# Shaping a nanobody against the Methylococcus protein MCA0107

The target was MCA0107, a small UPF0250 family protein from Methylococcus. The site addressed here combined a largely hydrophobic patch of β-strands with a neighboring helix and the adjoining loops.

Target sequence: MSLDALLEFPCEFPIKVFGPAEGDFAASVEAAVRLAAPELEELGVAVRASGGGRFVAVTVTFIASSQAQIEAIYQRIGTLPGVLMVL

Starting nanobody sequence: EVQLVESGGGLVQPGGSLRLSCAASGRTSGIFLLGWFRQAPGKGRELVASIRVSDGSTYYPDSVEGRFTISRDNAKRMVYLQMNSLRAEDTAVYYCAANGLDDDGVFSHYWGQGTQVTVSS

Predicted structure:
């Protein structure tokens, strides 16, 4: 998370992840979020084909309860195999 | 803290070439992914190039593969996007992006303010 962001919790927070279109990348992203934040009740997952189908953009949206929760989620997502960029 | 500043955007005719540059400053040693994304008016952000620091592997979408090349100069802390055979649909604001770990080992993501590329007759 950028140090320039000031958030009031709880808040809705989106994370966008680009990764390979093949395999179960979107499932891996969802699993990473659940492992980092097992307390989450709701998790929005939107998957969009990107790059003419060569990769996917996965957007996960959740109600964040703290900065530490967001950082833990980014940490697990950012280290997934095959990640091309996290925004 | 990492700062990214893009440059090299401008107006170019279809079929032309342009090289974008991204200067990285600050604590860049933790960066493990670098890339470029673009956003055209009325559209979502699109990743157009990615490079993994550990092995130099690159990745491009079909829309730019063969025309765009990402490269980096580690000594100068520069990332480049060489854009050839430009088309009107390449018109967008282009952003340099980086993913890394900060001094505390915490995941961080950075992007610049963007540079406009306009492909027009």
């Amino acid at each position: 998370m950028s140090l320039d962001a000031l958030l009031e919790f709880p808040c809705e927070f989106p994370i966008k992840v680009f990764g390979p279109a093949e395999g179960d990348f979107a499932a891996s992203v969802e699993a990473a979020v659940r492992l980092a934040a097992p307390e989450l009740e709701e998790l929005g997952v939107a998957v969009r084909a990107s790059g003419g189908g060569r990769f996917v953009a996965v957007t996960v949206t959740f109600i964040a309860s703290s900065q530490a929760q967001i950082e833990a989620i980014y940490q697990r997502i950012g280290t997934l195999p095959g990640v091309l960029m996290v925004l | 803290e990492v700062q990214l500043v893009e440059s090299g955007g401008g107006l170019v005719q279809p079929g032309g070439s342009l090289r974008l540059s991204c200067a990285a400053s600050g604590r860049t040693s933790g960066i493990f992914l670098l890339g470029w994304f673009r956003q055209a008016p009325g559209k979502g952000r699109e990743l157009v190039a990615s490079i993994r620091v550990s092995d130099g592997s690159t990745y491009y979408p079909d829309s730019v593969e063969g025309r765009f090349t990402i490269s980096r100069d580690n000594a100068k802390r520069m990332v480049y996007l060489q854009m050839n055979s430009l088309r009107a649909e390449d018109t967008a604001v282009y952003y340099c992006a980086a993913n890394g770990l900060d001094d505390d080992g915490v995941f961080s993501h950075y992007w610049g303010q963007g540079t406009q590329v306009t492909v027009s007759s």

All structures and binding outcomes below came from computed predictions, and none was measured. Residues are numbered sequentially along each chain, without an antibody numbering scheme.

On the target, the last strand presented L84, M85, V86 and L87, with F18, R54 and F55 on nearby strands and Y74 to T79 on the helix. In the starting model, the binder's framework residues F37 and L47 covered the strands, its S50, R52 and N99 hydrogen-bonded to the target's backbone, and its F107 rested on the helix. Each variant was made from the best design so far, the running best, and compared with it. Every replacement was in the binder.

## CDR2 and the strand surface

The first replacement, T58W in CDR2, was predicted to be highly favorable for binding. The threonine had made no lasting contact, whereas the tryptophan packed against the target's R54 and F55. A broad ring can cover both a phenyl group and the aliphatic stem of an arginine, which probably explained the gain. The binder's Y59 also reached the target's F18, while its L47 left F55. This variant became the running best.

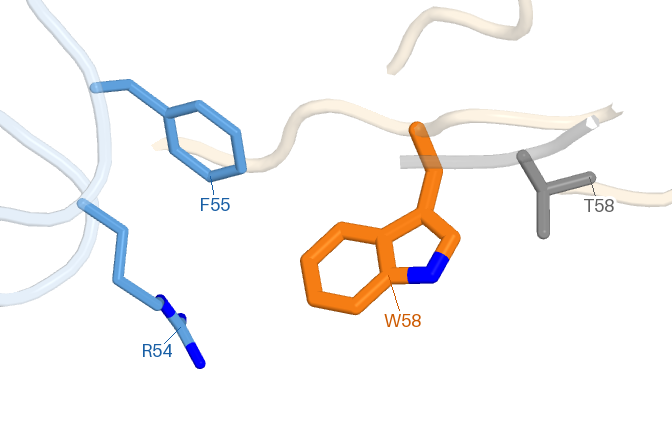
T58W is shown with the old side chain in gray, the new one in orange and the target's R54 and F55 in blue. In every panel, a dashed line is a polar contact in that particular model; a bond that most other predictions lack is treated as absent in the text.

## CDR1 and CDR3 along the helix and last strand

In terms of predicted binding, F32H in CDR1 together with G105L in CDR3 was a step backward from the running best. The phenylalanine had only grazed the target's G78, and the histidine found no stable partner. The leucine kept the glycine's backbone hydrogen bond to the target's Q75, but the binder's H109 lost its hold on V86 and L87. Either replacement could have been responsible, and neither was kept.

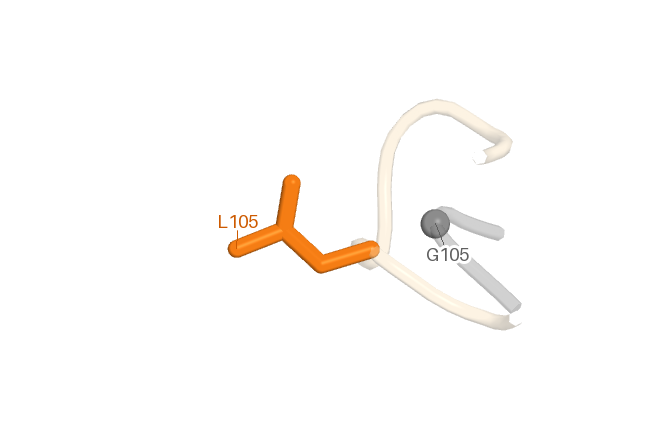
G105L is shown with the old binder laid onto the new pose and no target residue near enough to draw.

Predicted affinity following L33V in CDR1 and H109K in CDR3 turned out higher. The shorter valine gave up the target's V83 but still packed on L84 and M85. The lysine, like the histidine, lay against the target's Y74 and L87, but it traded a hydrogen bond to the V86 backbone for one to Y74. Its long stem and polar tip plausibly suited that tyrosine, although the credit could not be divided between the replacements. Both were carried forward.

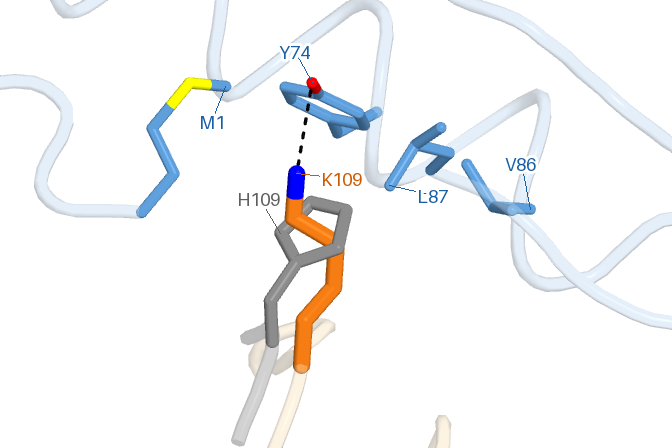
H109K is shown with the target's M1, Y74, V86 and L87.

In this binder, V33F sharply reduced predicted binding. The ring extended beyond the target's L84 and M85 to G78, V83 and V86. However, the binder's N99 stopped packing on V86, and its D62 and F107 lost hydrogen bonds to the target. The added bulk appeared to buy local contact at the expense of the wider fit, and valine stayed.

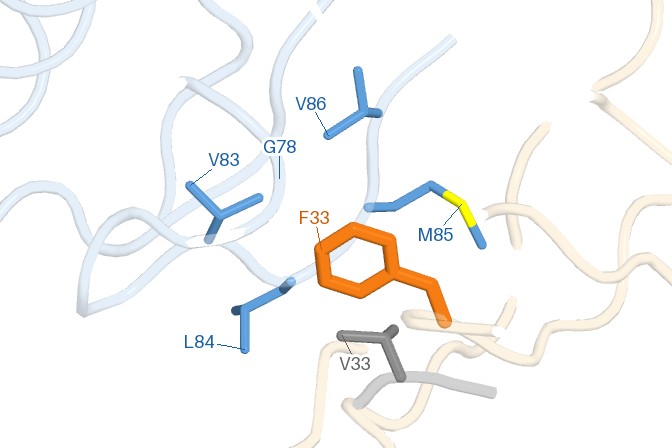
V33F is shown with the target's G78 and V83 through V86.

Introduced into the running best, V33T produced essentially no net change in modelled binding. The threonine held on to the target's L84 but not M85, which the binder's S50 now touched. Threonine has nearly the shape of valine, so size seemed to matter more here than a fully nonpolar surface. The running best was unchanged.

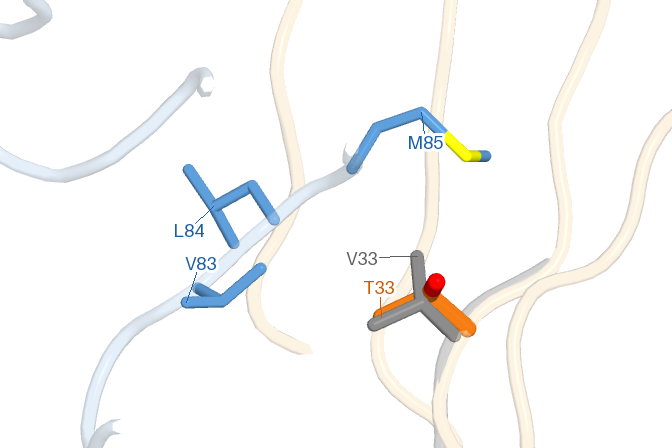
V33T is shown with the target's V83, L84 and M85.

## CDR2 and CDR1 around the target's L84

Y59R in CDR2 was predicted to be unfavorable for binding. The tyrosine had packed on the target's F18, F55 and L84. The arginine kept the latter two, reached P20 and formed a salt bridge with E22, but it left F18, and the binder's W58 came away from F55. An exposed ion pair was probably poor compensation for a ring seated among hydrophobic side chains. Tyrosine was retained.

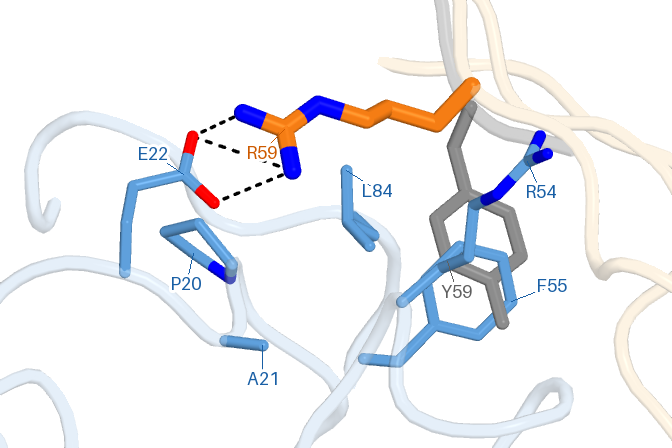
Y59R is shown with the old binder laid onto the new pose, near the target's P20, E22, F55 and L84.

In terms of computed binding, R52T in CDR2 was neither a gain nor a loss relative to the running best. The arginine had packed on the target's G82 and hydrogen-bonded to the V83 backbone, while the threonine merely brushed V83 and L84. Those arginine contacts thus appeared dispensable, though the replacement was not adopted.

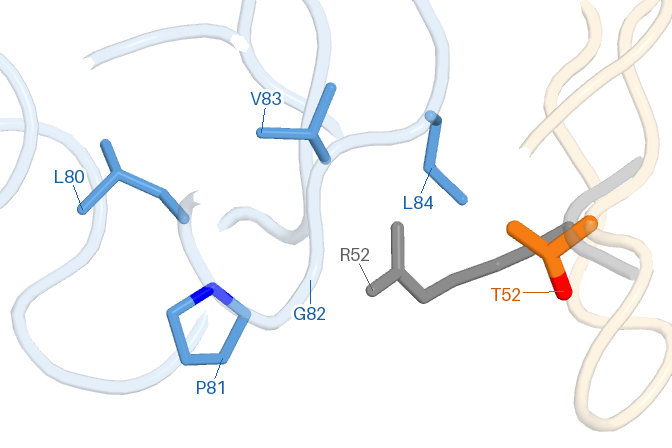
R52T is shown with the target's L80 through L84.

Predicted affinity following R52Y turned out much lower. The tyrosine preserved the hydrogen bond to the target's V83 backbone but lost the packing on G82. Nearby, the binder's S50 lost its hydrogen bond to the L84 backbone, and its V33 and F32 lost contact with L84 and T79, respectively. A rigid ring may have disturbed neighbors that a flexible or small side chain left in place. The variant was dropped.

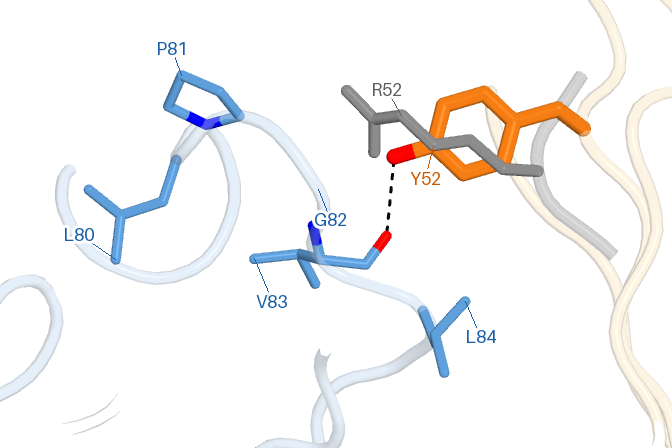
R52Y is shown with the target's L80 through L84.

In this binder, V33Y in CDR1 greatly reduced expected binding. The tyrosine added packing on the target's V83 and a hydrogen bond to the G78 backbone. As with phenylalanine, however, the binder's N99 no longer packed on V86, and this time its F32 also left T79. Both aromatic variants pointed to limited room at position 33, and valine again stayed.

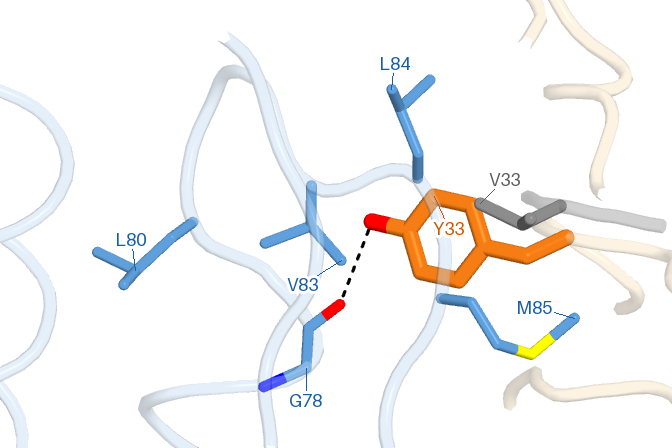
V33Y is shown with the target's G78, L80, V83, L84 and M85.

Introduced together into the running best, the CDR2 replacements S57L and Y59D produced a large loss in predicted binding. The serine had only skimmed the target's L84, while the tyrosine had covered F18, F55 and L84. The variant could not be placed reliably, so its contacts were unknown. A short, charged aspartate would be expected to suit that hydrophobic patch poorly, but the leucine might also have contributed. Neither was kept.

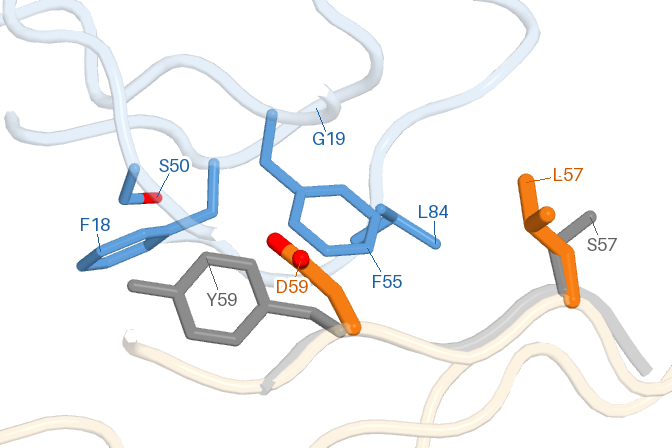
S57L and Y59D are shown laid onto the earlier design's pose, with the target's F18, G19, S50, F55 and L84.

## CDR3 and CDR2 on either side of the last strand

G105P in CDR3 was predicted to be highly unfavorable for binding. The glycine had made a backbone hydrogen bond to the target's Q75, and the proline variant gave no trustworthy pose. Proline lacks a backbone NH and restricts the shape of a loop, so it may have prevented an arrangement that both glycine and leucine had allowed. Glycine remained.

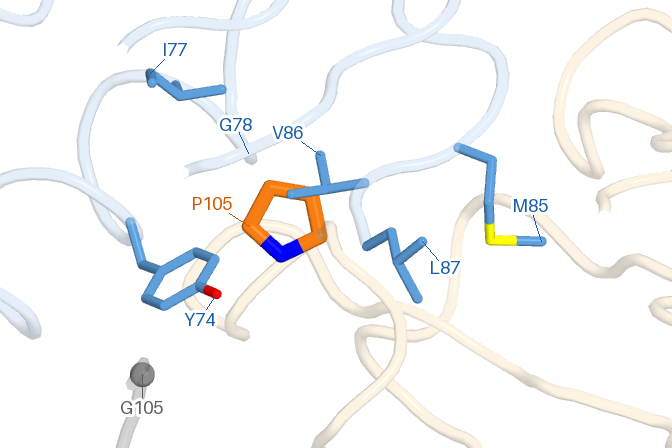
G105P is shown laid onto the earlier design's pose, with the target's Y74, I77, G78 and M85 through L87.

In terms of modelled binding, Y59I in CDR2 with F107W in CDR3 was a long step backward from the running best. The isoleucine packed on the target's R54, F55 and L84 but missed F18, and the binder's W58 left F55, much as in the Y59R variant. The tryptophan covered the same target residues as the phenylalanine, Y74, Q75, G78 and V86, but lost the backbone hydrogen bond to Q75. With changes on both sides, neither replacement could be blamed alone, and both were discarded.

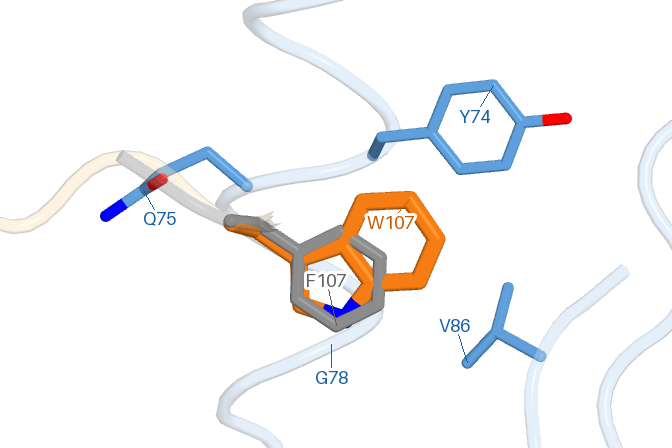
F107W is shown with the target's Y74, Q75, G78 and V86.

Computed affinity following R52W in CDR2 turned out far lower. No dependable pose emerged to show what became of the arginine's contacts with the target's G82 and V83. Taken with the tyrosine and threonine variants, this suggested that the position tolerated a small side chain but not a bulky ring. Arginine was retained.

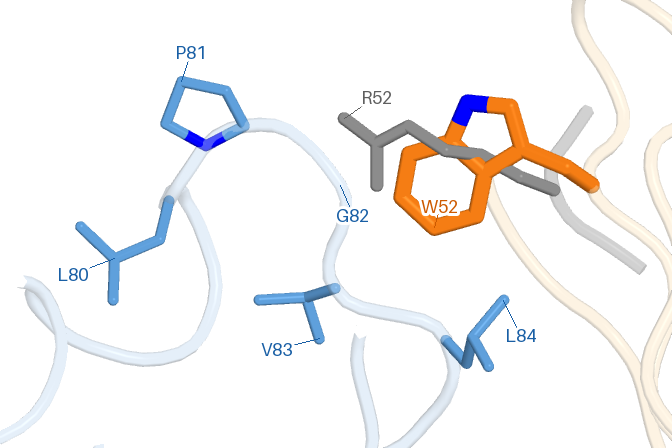
R52W is shown with the target's L80 through L84.

In this binder, W58Y in CDR2 did not appreciably alter predicted binding. The tyrosine packed on the target's F55, as the tryptophan did in the running best. Either ring apparently supplied the surface that the original threonine had lacked. Tryptophan stayed.

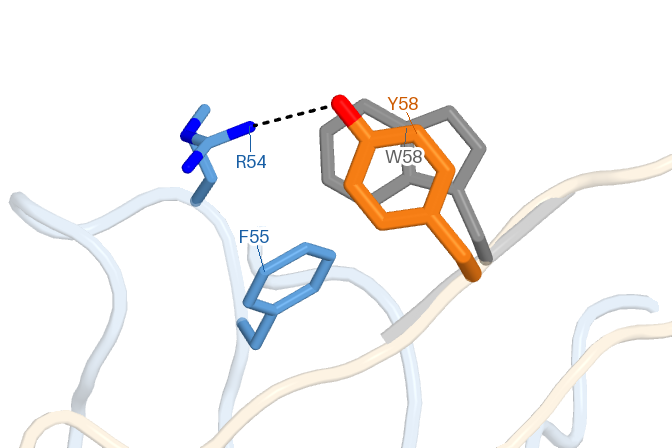
W58Y is shown with the target's R54 and F55.

## CDR3 and CDR1 near the target's G78

Introduced into the running best, G100R in CDR3 produced a gain in predicted binding. Neither the glycine nor the arginine made a persistent contact with the target, so direct contacts did not explain the result. The binder's L101 settled on the target's G78, its F32 shifted from T79 to G78, and its F107 let go of Q75. The replacement may have acted by reshaping the loop. This variant became the running best.

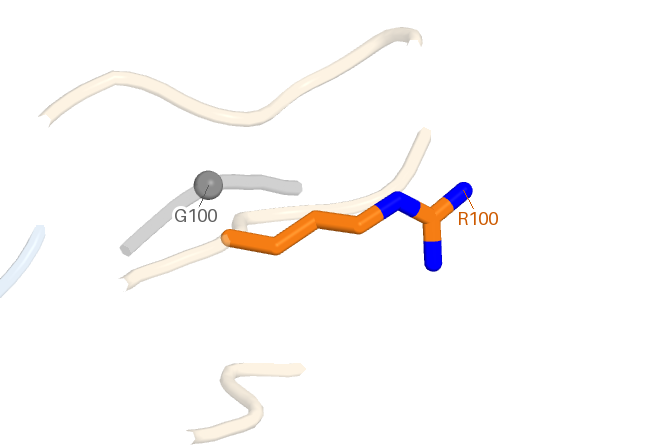
G100R is shown with no target residue close enough to be drawn.

F32Y in CDR1 was predicted to be unfavorable for binding. The phenylalanine had by now packed on the target's G78 and V83. The tyrosine stayed on G78 and hydrogen-bonded to its backbone but lost V83. The new bond perhaps failed to repay the lost packing and the cost of taking a hydroxyl out of water. Phenylalanine was kept.

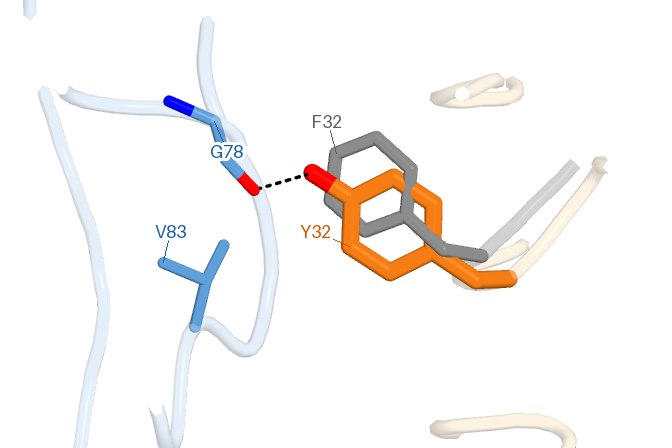
F32Y is shown with the target's G78 and V83.

## What the target wanted from a binder

The best design overall carried L33V, T58W, G100R and H109K. It was predicted to bind far better than the starting nanobody, and its interface was modelled with confidence.

Final nanobody sequence: EVQLVESGGGLVQPGGSLRLSCAASGRTSGIFVLGWFRQAPGKGRELVASIRVSDGSWYYPDSVEGRFTISRDNAKRMVYLQMNSLRAEDTAVYYCAANRLDDDGVFSKYWGQGTQVTVSS

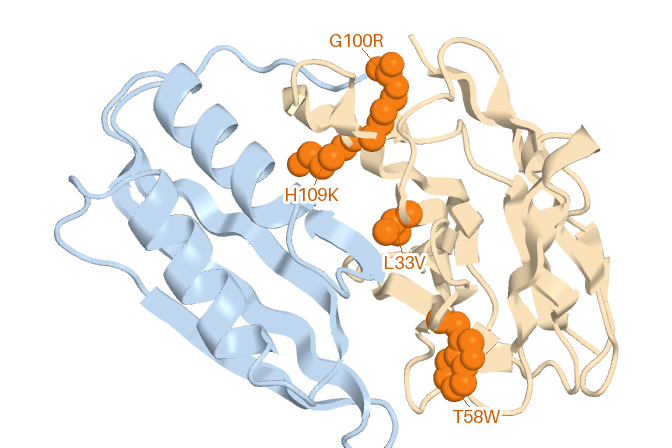
The final complex is shown with the target in pale blue, the binder in pale orange and the side chains that differ from the start as orange spheres.

The predictions favored aromatic cover for the target's strand surface: tryptophan or tyrosine at binder position 58 against F55, and tyrosine at 59 across F18, F55 and L84. At binder position 33, beside the target's L84 and M85, they favored a compact side chain such as valine or threonine. Along the helix, the preferred binder had F32 on G78 and V83, L101 on G78 and T79, and F107 on Y74 and V86. It also had K109 hydrogen-bonded to the target's Y74, a replacement tested only alongside L33V, and R100, which seemed to help indirectly.

Several contacts of the preferred design were never probed by replacement. The binder's F37, L47 and W111 together covered the target's F18, M85 and L87, and its S50 and N99 hydrogen-bonded to the backbone of L84 and V86. At the edge, the binder's D62 bonded to the backbone of the target's G51 and G52, and its E65 paired with R54.

The predictions disfavored aromatic rings at binder positions 33 and 52, proline at 105, tyrosine at 32, and every variant that removed Y59. An added hydrogen bond or salt bridge did not bring a predicted gain by itself, and the favored side chains were those that covered the target's hydrophobic surface while leaving the backbone hydrogen bonds to its last strand in place.